The target is the molecular chaperone GrpE, a heat shock protein from Actinomycetes.

Target sequence: MSSSADAVGLDWSAFHPRPVGKPVELQSPASELGAALQRCRRDLTAERAASAEAAASARAEAAEQAALVFRLSAVLQEHDQAMVDAGLKRTSRTLRVVCDQMLSALDRAGLTVVDPVGQPFRDVAAAVEVVGWRHGPDFHDEVVAETVEPIIRHGAEVVRLGRVVMGEPAQGHSSDEEGA

Starting minibinder sequence: SFIKAIIEVLLGFLDASEEQKEALRKIYDEDDPKEARKDLIKLIKEMLKSGDFSEGEKLLLRIFLSVLESA

Modelled complex:
Amino acid sequence: MSSSADAVGLDWSAFHPRPVGKPVELQSPASELGAALQRCRRDLTAERAASAEAAASARAEAAEQAALVFRLSAVLQEHDQAMVDAGLKRTSRTLRVVCDQMLSALDRAGLTVVDPVGQPFRDVAAAVEVVGWRHGPDFHDEVVAETVEPIIRHGAEVVRLGRVVMGEPAQGHSSDEEGA
Amino acid sequence: SFIKAIIEVLLGFLDASEEQKEALRKIYDEDDPKEARKDLIKLIKEMLKSGDFSEGEKLLLRIFLSVLESA
């Protein structure tokens, strides 16, 4: 019964509505079997739909967690020296291990967290929202300067757009009439 | 269970009062992640105002608060 739904194409698909009342109790054995198979298929389809909806909801929750884990990892990196200076070096390392473990668990569940930092805008434009720009001499092209929220994929599908700050060369390099 | 992981770290690192620890444990046991996140934000803000913590402990609290308020 498990994969019987994959055998779609039974000419009995016309029997898929509600359980039929018993006005046909004296029908042929084949007709009664067809009706029973359609009820079973319908029950399996309903169970798969409920399971798919629960999976989608769990996936949305996991994507939310992935974004938070990524942000914690980024904030820890940003404050690494301050944490060392405050005597929190071991704490910082422990938190990074926890972040790595959570991201690994999400990856095993099919959620891939992608950090687009350093990539050219043209390579990631469809998967990110630009929330700001940063100009500086260290940028030689329009690249992702900072990732606020990662790109989250489930398989090939982008489940959550990344949110990024783009970097570009200093103002004068961007073809303005005056330098910055 | 990102919220639970944060609470475990806070319970292990902070030299918190028993009242503060009990508040953290109560949030740990909340079933609704959105309510737990909101309650944790509120508790961390109260802990930062309390003056009970070292500069290192406050840095950790501010880091978690920044992450929790990111949306």

All structures and outcomes here were computed, and none has been confirmed by experiment.

The first trial introduced Leu59Phe/Ile63Leu into the binder's fourth helix, where Leu59 lay against the target's Ala82 and Met83, and Ile63 against its Val75, His79 and Met83. The result was a large predicted loss, and the starting design remained the running best. The variant could not be placed reliably on the target. Both new side chains were hydrophobic, which suggests that size and branching matter at one or both sites.

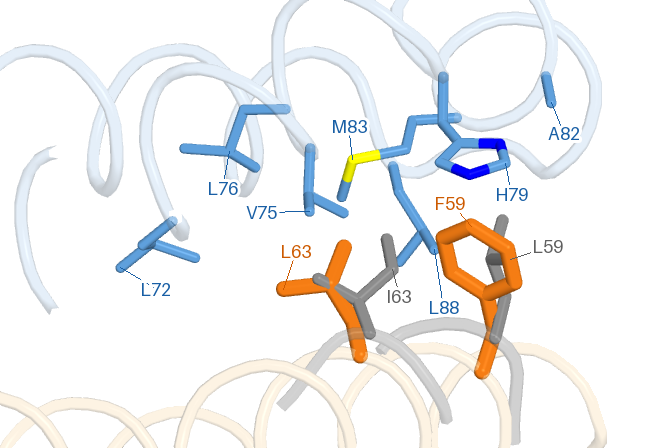
Leu59Phe/Ile63Leu near the target's Val75, His79, Ala82 and Met83, with old side chains gray, new ones orange and target residues blue. The close-ups each come from a single predicted structure, whose polar contacts are dashed; the text follows the consensus of the predictions, so the two can differ.

The second trial, Ile63His/Val67Leu, changed Ile63 together with Val67, which sat one turn along the helix among the target's Leu68, Arg71, Leu72 and Val75. Predicted affinity was much lower, and no dependable binding mode emerged. Histidine may have been too polar for this largely hydrophobic surface, or leucine too long for the space that valine filled.

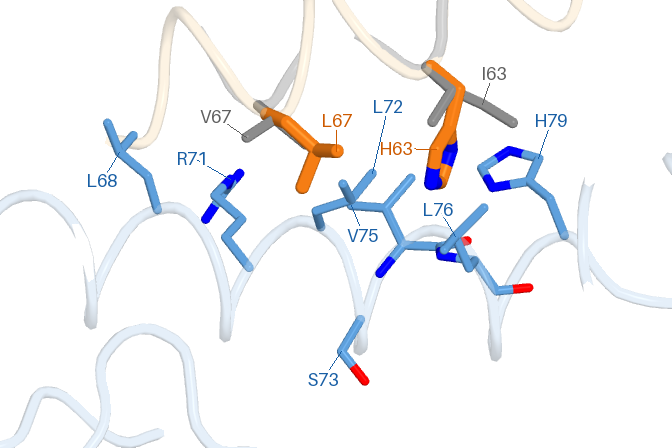
Ile63His/Val67Leu laid onto the earlier design's pose, with the target's Leu68, Arg71, Leu72, Val75 and His79.

Ile63Trp/Val67Tyr placed aromatic rings at the same two positions, which faced the target's helix from Leu68 to Met83. This brought a large predicted loss and left the binder's placement uncertain. Where two helices already pack closely, bulky rings can hold them apart, and that may have happened here.

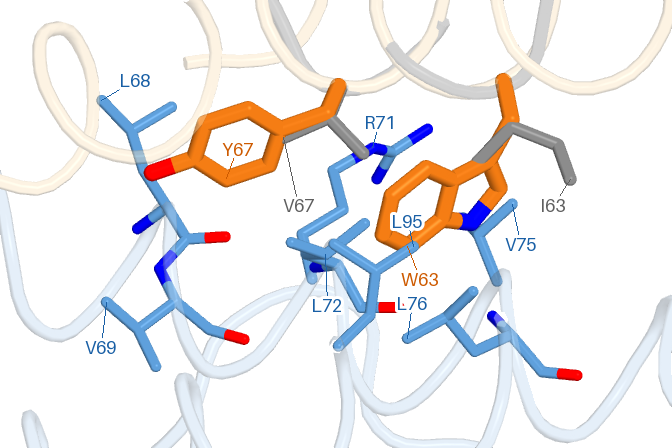
Ile63Trp/Val67Tyr laid onto the earlier design's pose, with the target's Leu68, Arg71, Leu72 and Val75.

In the fourth trial, Tyr28His/Lys34Arg altered residues in the binder's second and third helices, neither of which touched the target consistently. Predicted affinity was higher, and the variant became the running best. His28 stayed clear of the interface, while Arg34 just reached the target's Glu61 and Glu64. Arginine's long, positively charged side chain plausibly suits this acidic patch, although the contact was faint and neither substitution was tested alone.

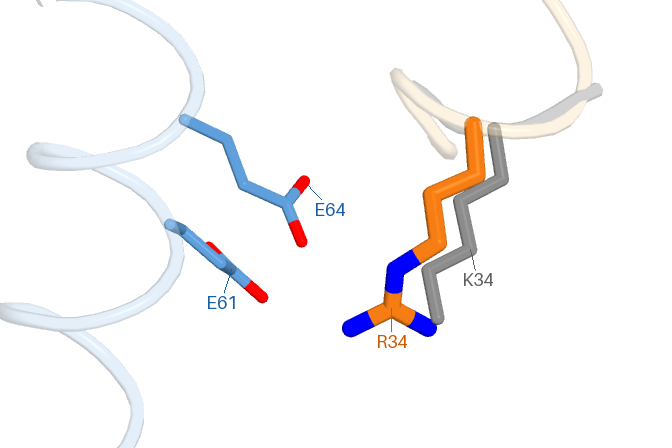
Lys34Arg beside the target's Glu61 and Glu64.

Next came Arg37Ser/Ala71Val. Arg37, in the third helix, rested on the target's Leu68 in the running best and had formed a salt bridge with its Glu64 in the starting design. Ala71, the binder's last residue, grazed the target's Arg160. The pair produced a large predicted loss. Ser37 made no lasting contact, and the binder's Val71 settled on Leu68. Elsewhere, the binder's Phe13 picked up the target's Thr91, but its Phe2 lost a backbone hydrogen bond to the target's Gln65. Losing arginine's reach and charge is a reasonable explanation, though the terminal valine may also have shifted the fit.

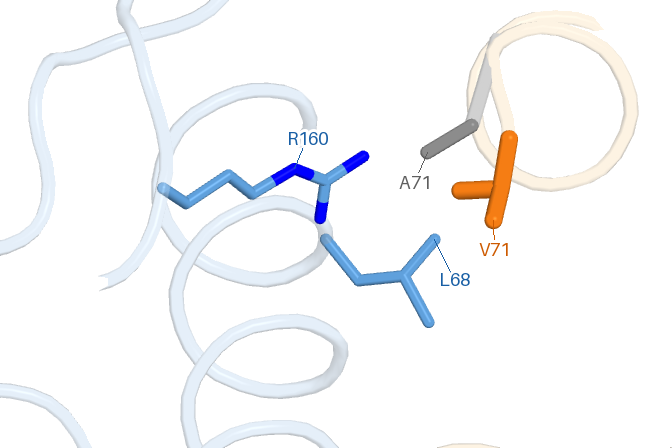
Ala71Val with the target's Leu68 and Arg160.

The sixth trial, Val9Asn/Leu60Tyr, replaced a first-helix valine that touched the target's Leu95 and a fourth-helix leucine that touched its Thr91. Predicted affinity fell sharply, and the complex had no reliable arrangement. An amide is a poor partner for a leucine, and tyrosine needs more room than the residue it replaced, so either change could have been responsible.

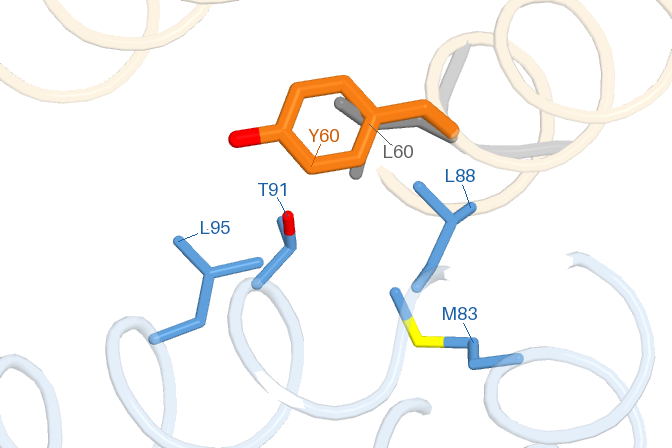
Leu60Tyr among the target's Met83, Leu88, Thr91 and Leu95.

Leu59Asn was then tried alone. In the running best, the binder's Leu59 nestled against the target's Ala82, Met83 and Leu88. The predicted loss was large, with no trustworthy placement of the binder. Asparagine is close to leucine in size and branching, so the likely cause was chemical: its amide would give up hydrogen bonds to water and find little compensation among these nonpolar side chains.

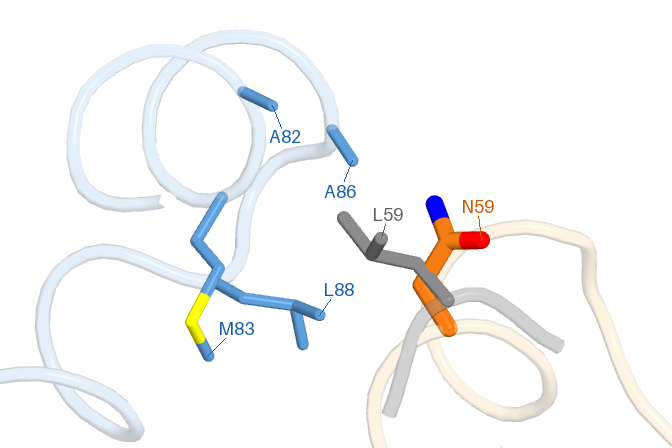
Leu59Asn facing the target's Ala82, Met83, Ala86 and Leu88.

The eighth trial, Phe13Ser, removed a first-helix ring that leaned on the target's Leu88. It gave a predicted gain and was carried into the running best. Ser13 made only light contact with the target's Thr91, which does not by itself explain the result. The ring may have crowded this end of the interface, whereas a small hydroxyl-bearing side chain could sit comfortably beside a threonine.

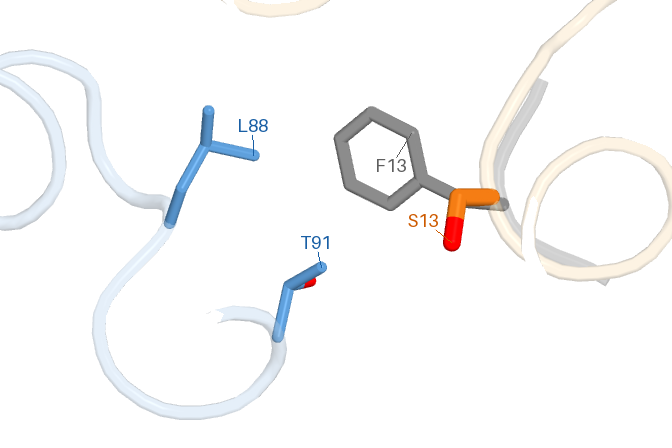
Phe13Ser near the target's Leu88 and Thr91.

Leu59Ser/Ala71Arg followed, replacing the leucine that met the target's Ala82 and Met83 and the terminal alanine, which now brushed the target's Glu149. Predicted affinity was far lower, and the binder found no well-defined position. A small polar residue at 59 would leave the hydrophobic patch uncovered, consistent with the asparagine result, but the new arginine's contribution could not be separated.

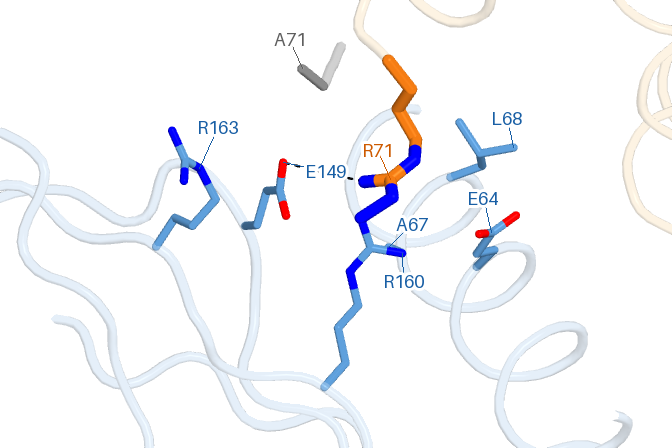
Ala71Arg with the target's Glu64, Glu149, Arg160 and Arg163.

In the tenth trial, Leu60Val shortened the binder side chain that rested on the target's Thr91. This single substitution caused a large predicted loss. Val60 only skimmed the target's Met83, Leu88 and Thr91. It probably lacked the reach to pack firmly, and its branching close to the backbone is also less favorable in a helix.

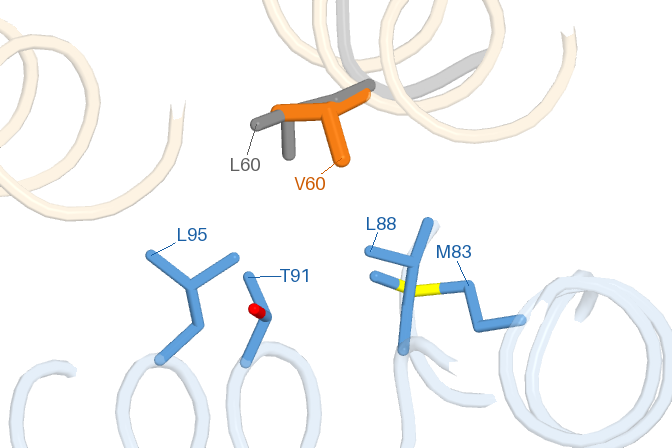
Leu60Val among the target's Met83, Leu88, Thr91 and Leu95.

Leu60Pro/Val67Thr changed that leucine, with its contact to Thr91, along with the valine seated among the target's Leu68, Arg71, Leu72 and Val75. Predicted affinity dropped steeply. Pro60 lay against the target's Leu88, Thr67 kept only the contacts with Arg71 and Leu72, and the binder's Phe2 no longer packed against the target's Gln65. Proline may have distorted the fourth helix, while threonine kept valine's shape but brought a hydroxyl into mostly nonpolar surroundings.

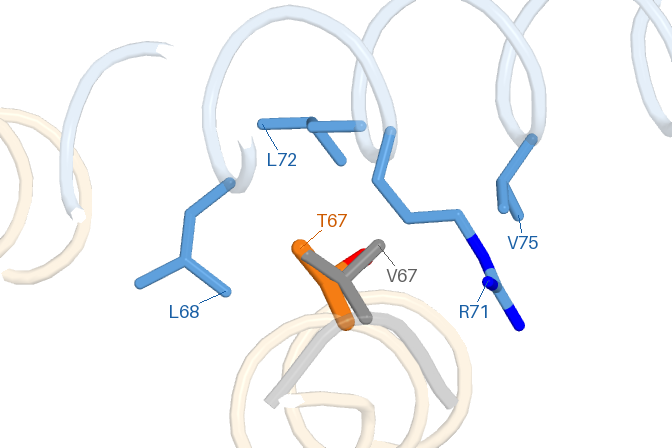
Val67Thr with the target's Leu68, Arg71, Leu72 and Val75.

The twelfth trial made Ile6Leu/Pro33Phe, in the first and third helices, where neither original residue had a persistent contact with the target. The outcome was a predicted gain, and both substitutions joined the running best. Phe33 spread across the target's Glu61, Glu64, Gln65 and Leu68, while Leu6 lightly touched its Leu72 and Leu95. The binder's Ser13 gained a hydrogen bond to the target's Thr91, although its Phe64 lost contact with Leu72. The new ring is the likelier contributor, since it could cover both a leucine and the hydrocarbon stems of polar side chains, but its effect was not isolated.

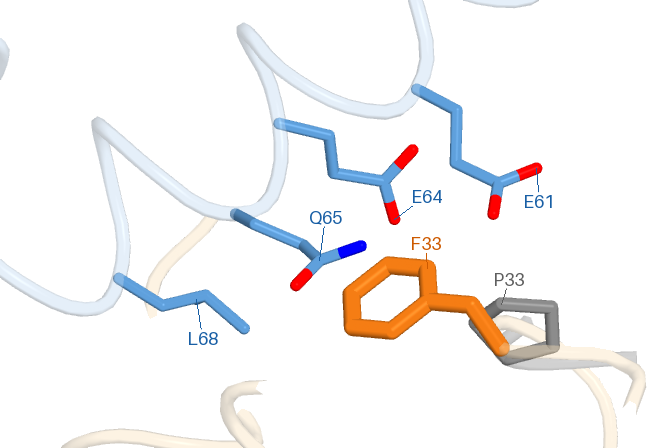
Pro33Phe against the target's Glu61, Glu64, Gln65 and Leu68.

Arg34His/Phe64Ile replaced the binder's Arg34, by then in a salt bridge with the target's Glu64, and its fourth-helix Phe64, which lay on the target's Leu95. Predicted affinity was essentially unchanged, and the running best was kept. His34 barely reached Glu61 and Glu64, Ile64 maintained the contact with Leu95, and the binder's Phe2 and Ala5 both gained contact with the target's Val98. Either the salt bridge contributed little or the added packing offset its loss.

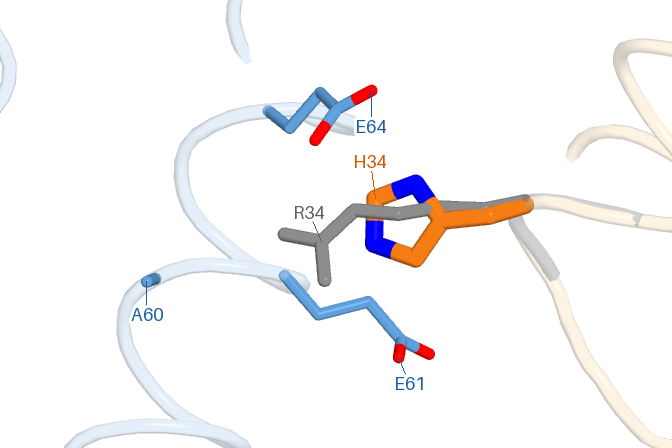
Arg34His near the target's Ala60, Glu61 and Glu64.

In the fourteenth trial, Phe33Ile/Leu59Glu exchanged the ring covering the target's Glu61, Glu64, Gln65 and Leu68, and the leucine on its Ala82 and Met83. A large predicted loss followed. Ile33 retained only Gln65, Glu59 and the binder's Leu60 lay against the target's Leu88, and the binder's Val67 lost touch with Leu68. Reduced coverage at 33 and a charge beside the hydrophobic patch at 59 could both have contributed.

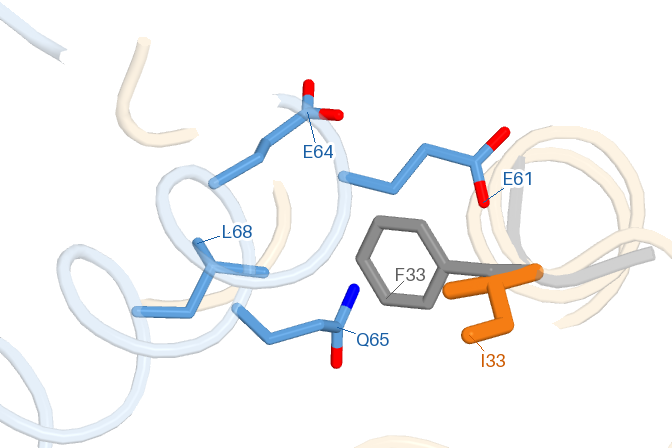
Phe33Ile with the target's Glu61, Glu64, Gln65 and Leu68.

Leu59Ile/Leu60Phe altered the neighboring binder leucines that met the target's Ala82 and Met83, and its Thr91, respectively. Predicted affinity was markedly lower. Ile59 merely grazed the target's Ala86, while Phe60 packed against Thr91 and Leu95. The binder's Phe64 regained the target's Leu72, but Ser13 lost its hydrogen bond to Thr91. As with the earlier variants at these positions, leucine's particular shape seemed hard to replace, even with another hydrophobic residue.

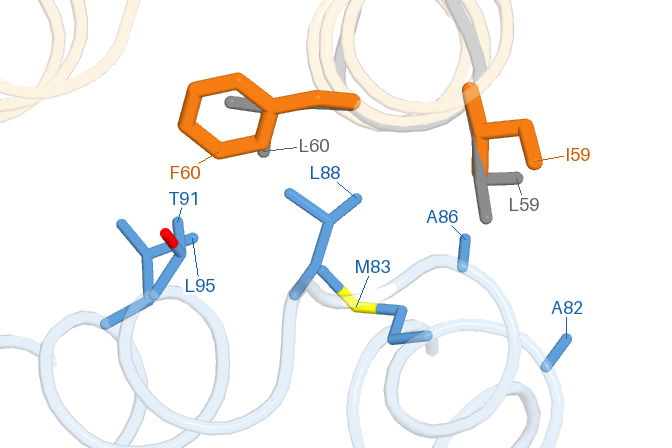
Leu59Ile/Leu60Phe with the target's Ala82, Met83, Ala86, Thr91 and Leu95.

The best design overall came from the twelfth trial and carried Ile6Leu/Phe13Ser/Tyr28His/Pro33Phe/Lys34Arg. Its predicted affinity was much higher than that of the starting design, and its interface was modelled with confidence.

Final sequence: SFIKALIEVLLGSLDASEEQKEALRKIHDEDDFREARKDLIKLIKEMLKSGDFSEGEKLLLRIFLSVLESA

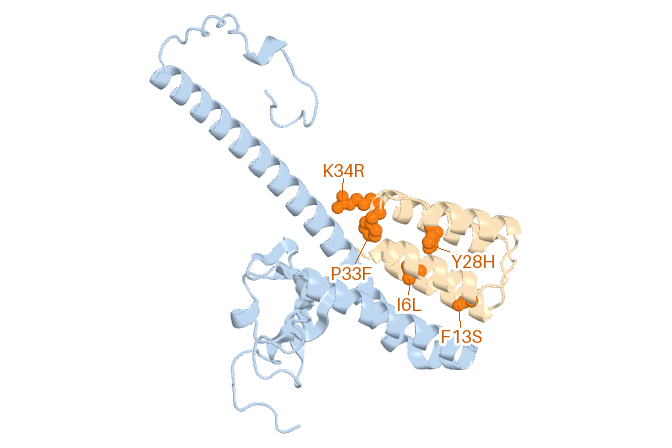
The whole final complex, with the target pale blue, the binder pale orange and side chains that differ from the start as orange spheres.

Against this target, the predictions favor a closely fitted aliphatic core on the binder's fourth helix: Leu59 on the target's Ala82 and Met83, Leu60 on Thr91, Ile63 on Val75, His79 and Met83, and Val67 on Leu68, Arg71, Leu72 and Val75. Every variant that altered this core suffered a large predicted loss, though only positions 59 and 60 were changed singly. Beside the core, the target's Leu95 is met by the binder's Val9 and by a hydrophobic residue at 64, where phenylalanine and isoleucine both appeared acceptable. The binder's Phe2, never varied, covers the target's Leu68, Val69, Leu72 and Met102 and makes a backbone hydrogen bond to Gln65.

At the edges, the predictions favor a small polar serine at binder position 13 beside the target's Thr91 and, less certainly, a broad ring at 33 over the stretch from Glu61 to Leu68. Arginines at 34 and 37 pair with the target's Glu64, although the one at 34 seemed replaceable. They argue against polar or charged groups, proline and bulky rings in the core, and even against seemingly conservative exchanges among its aliphatic side chains.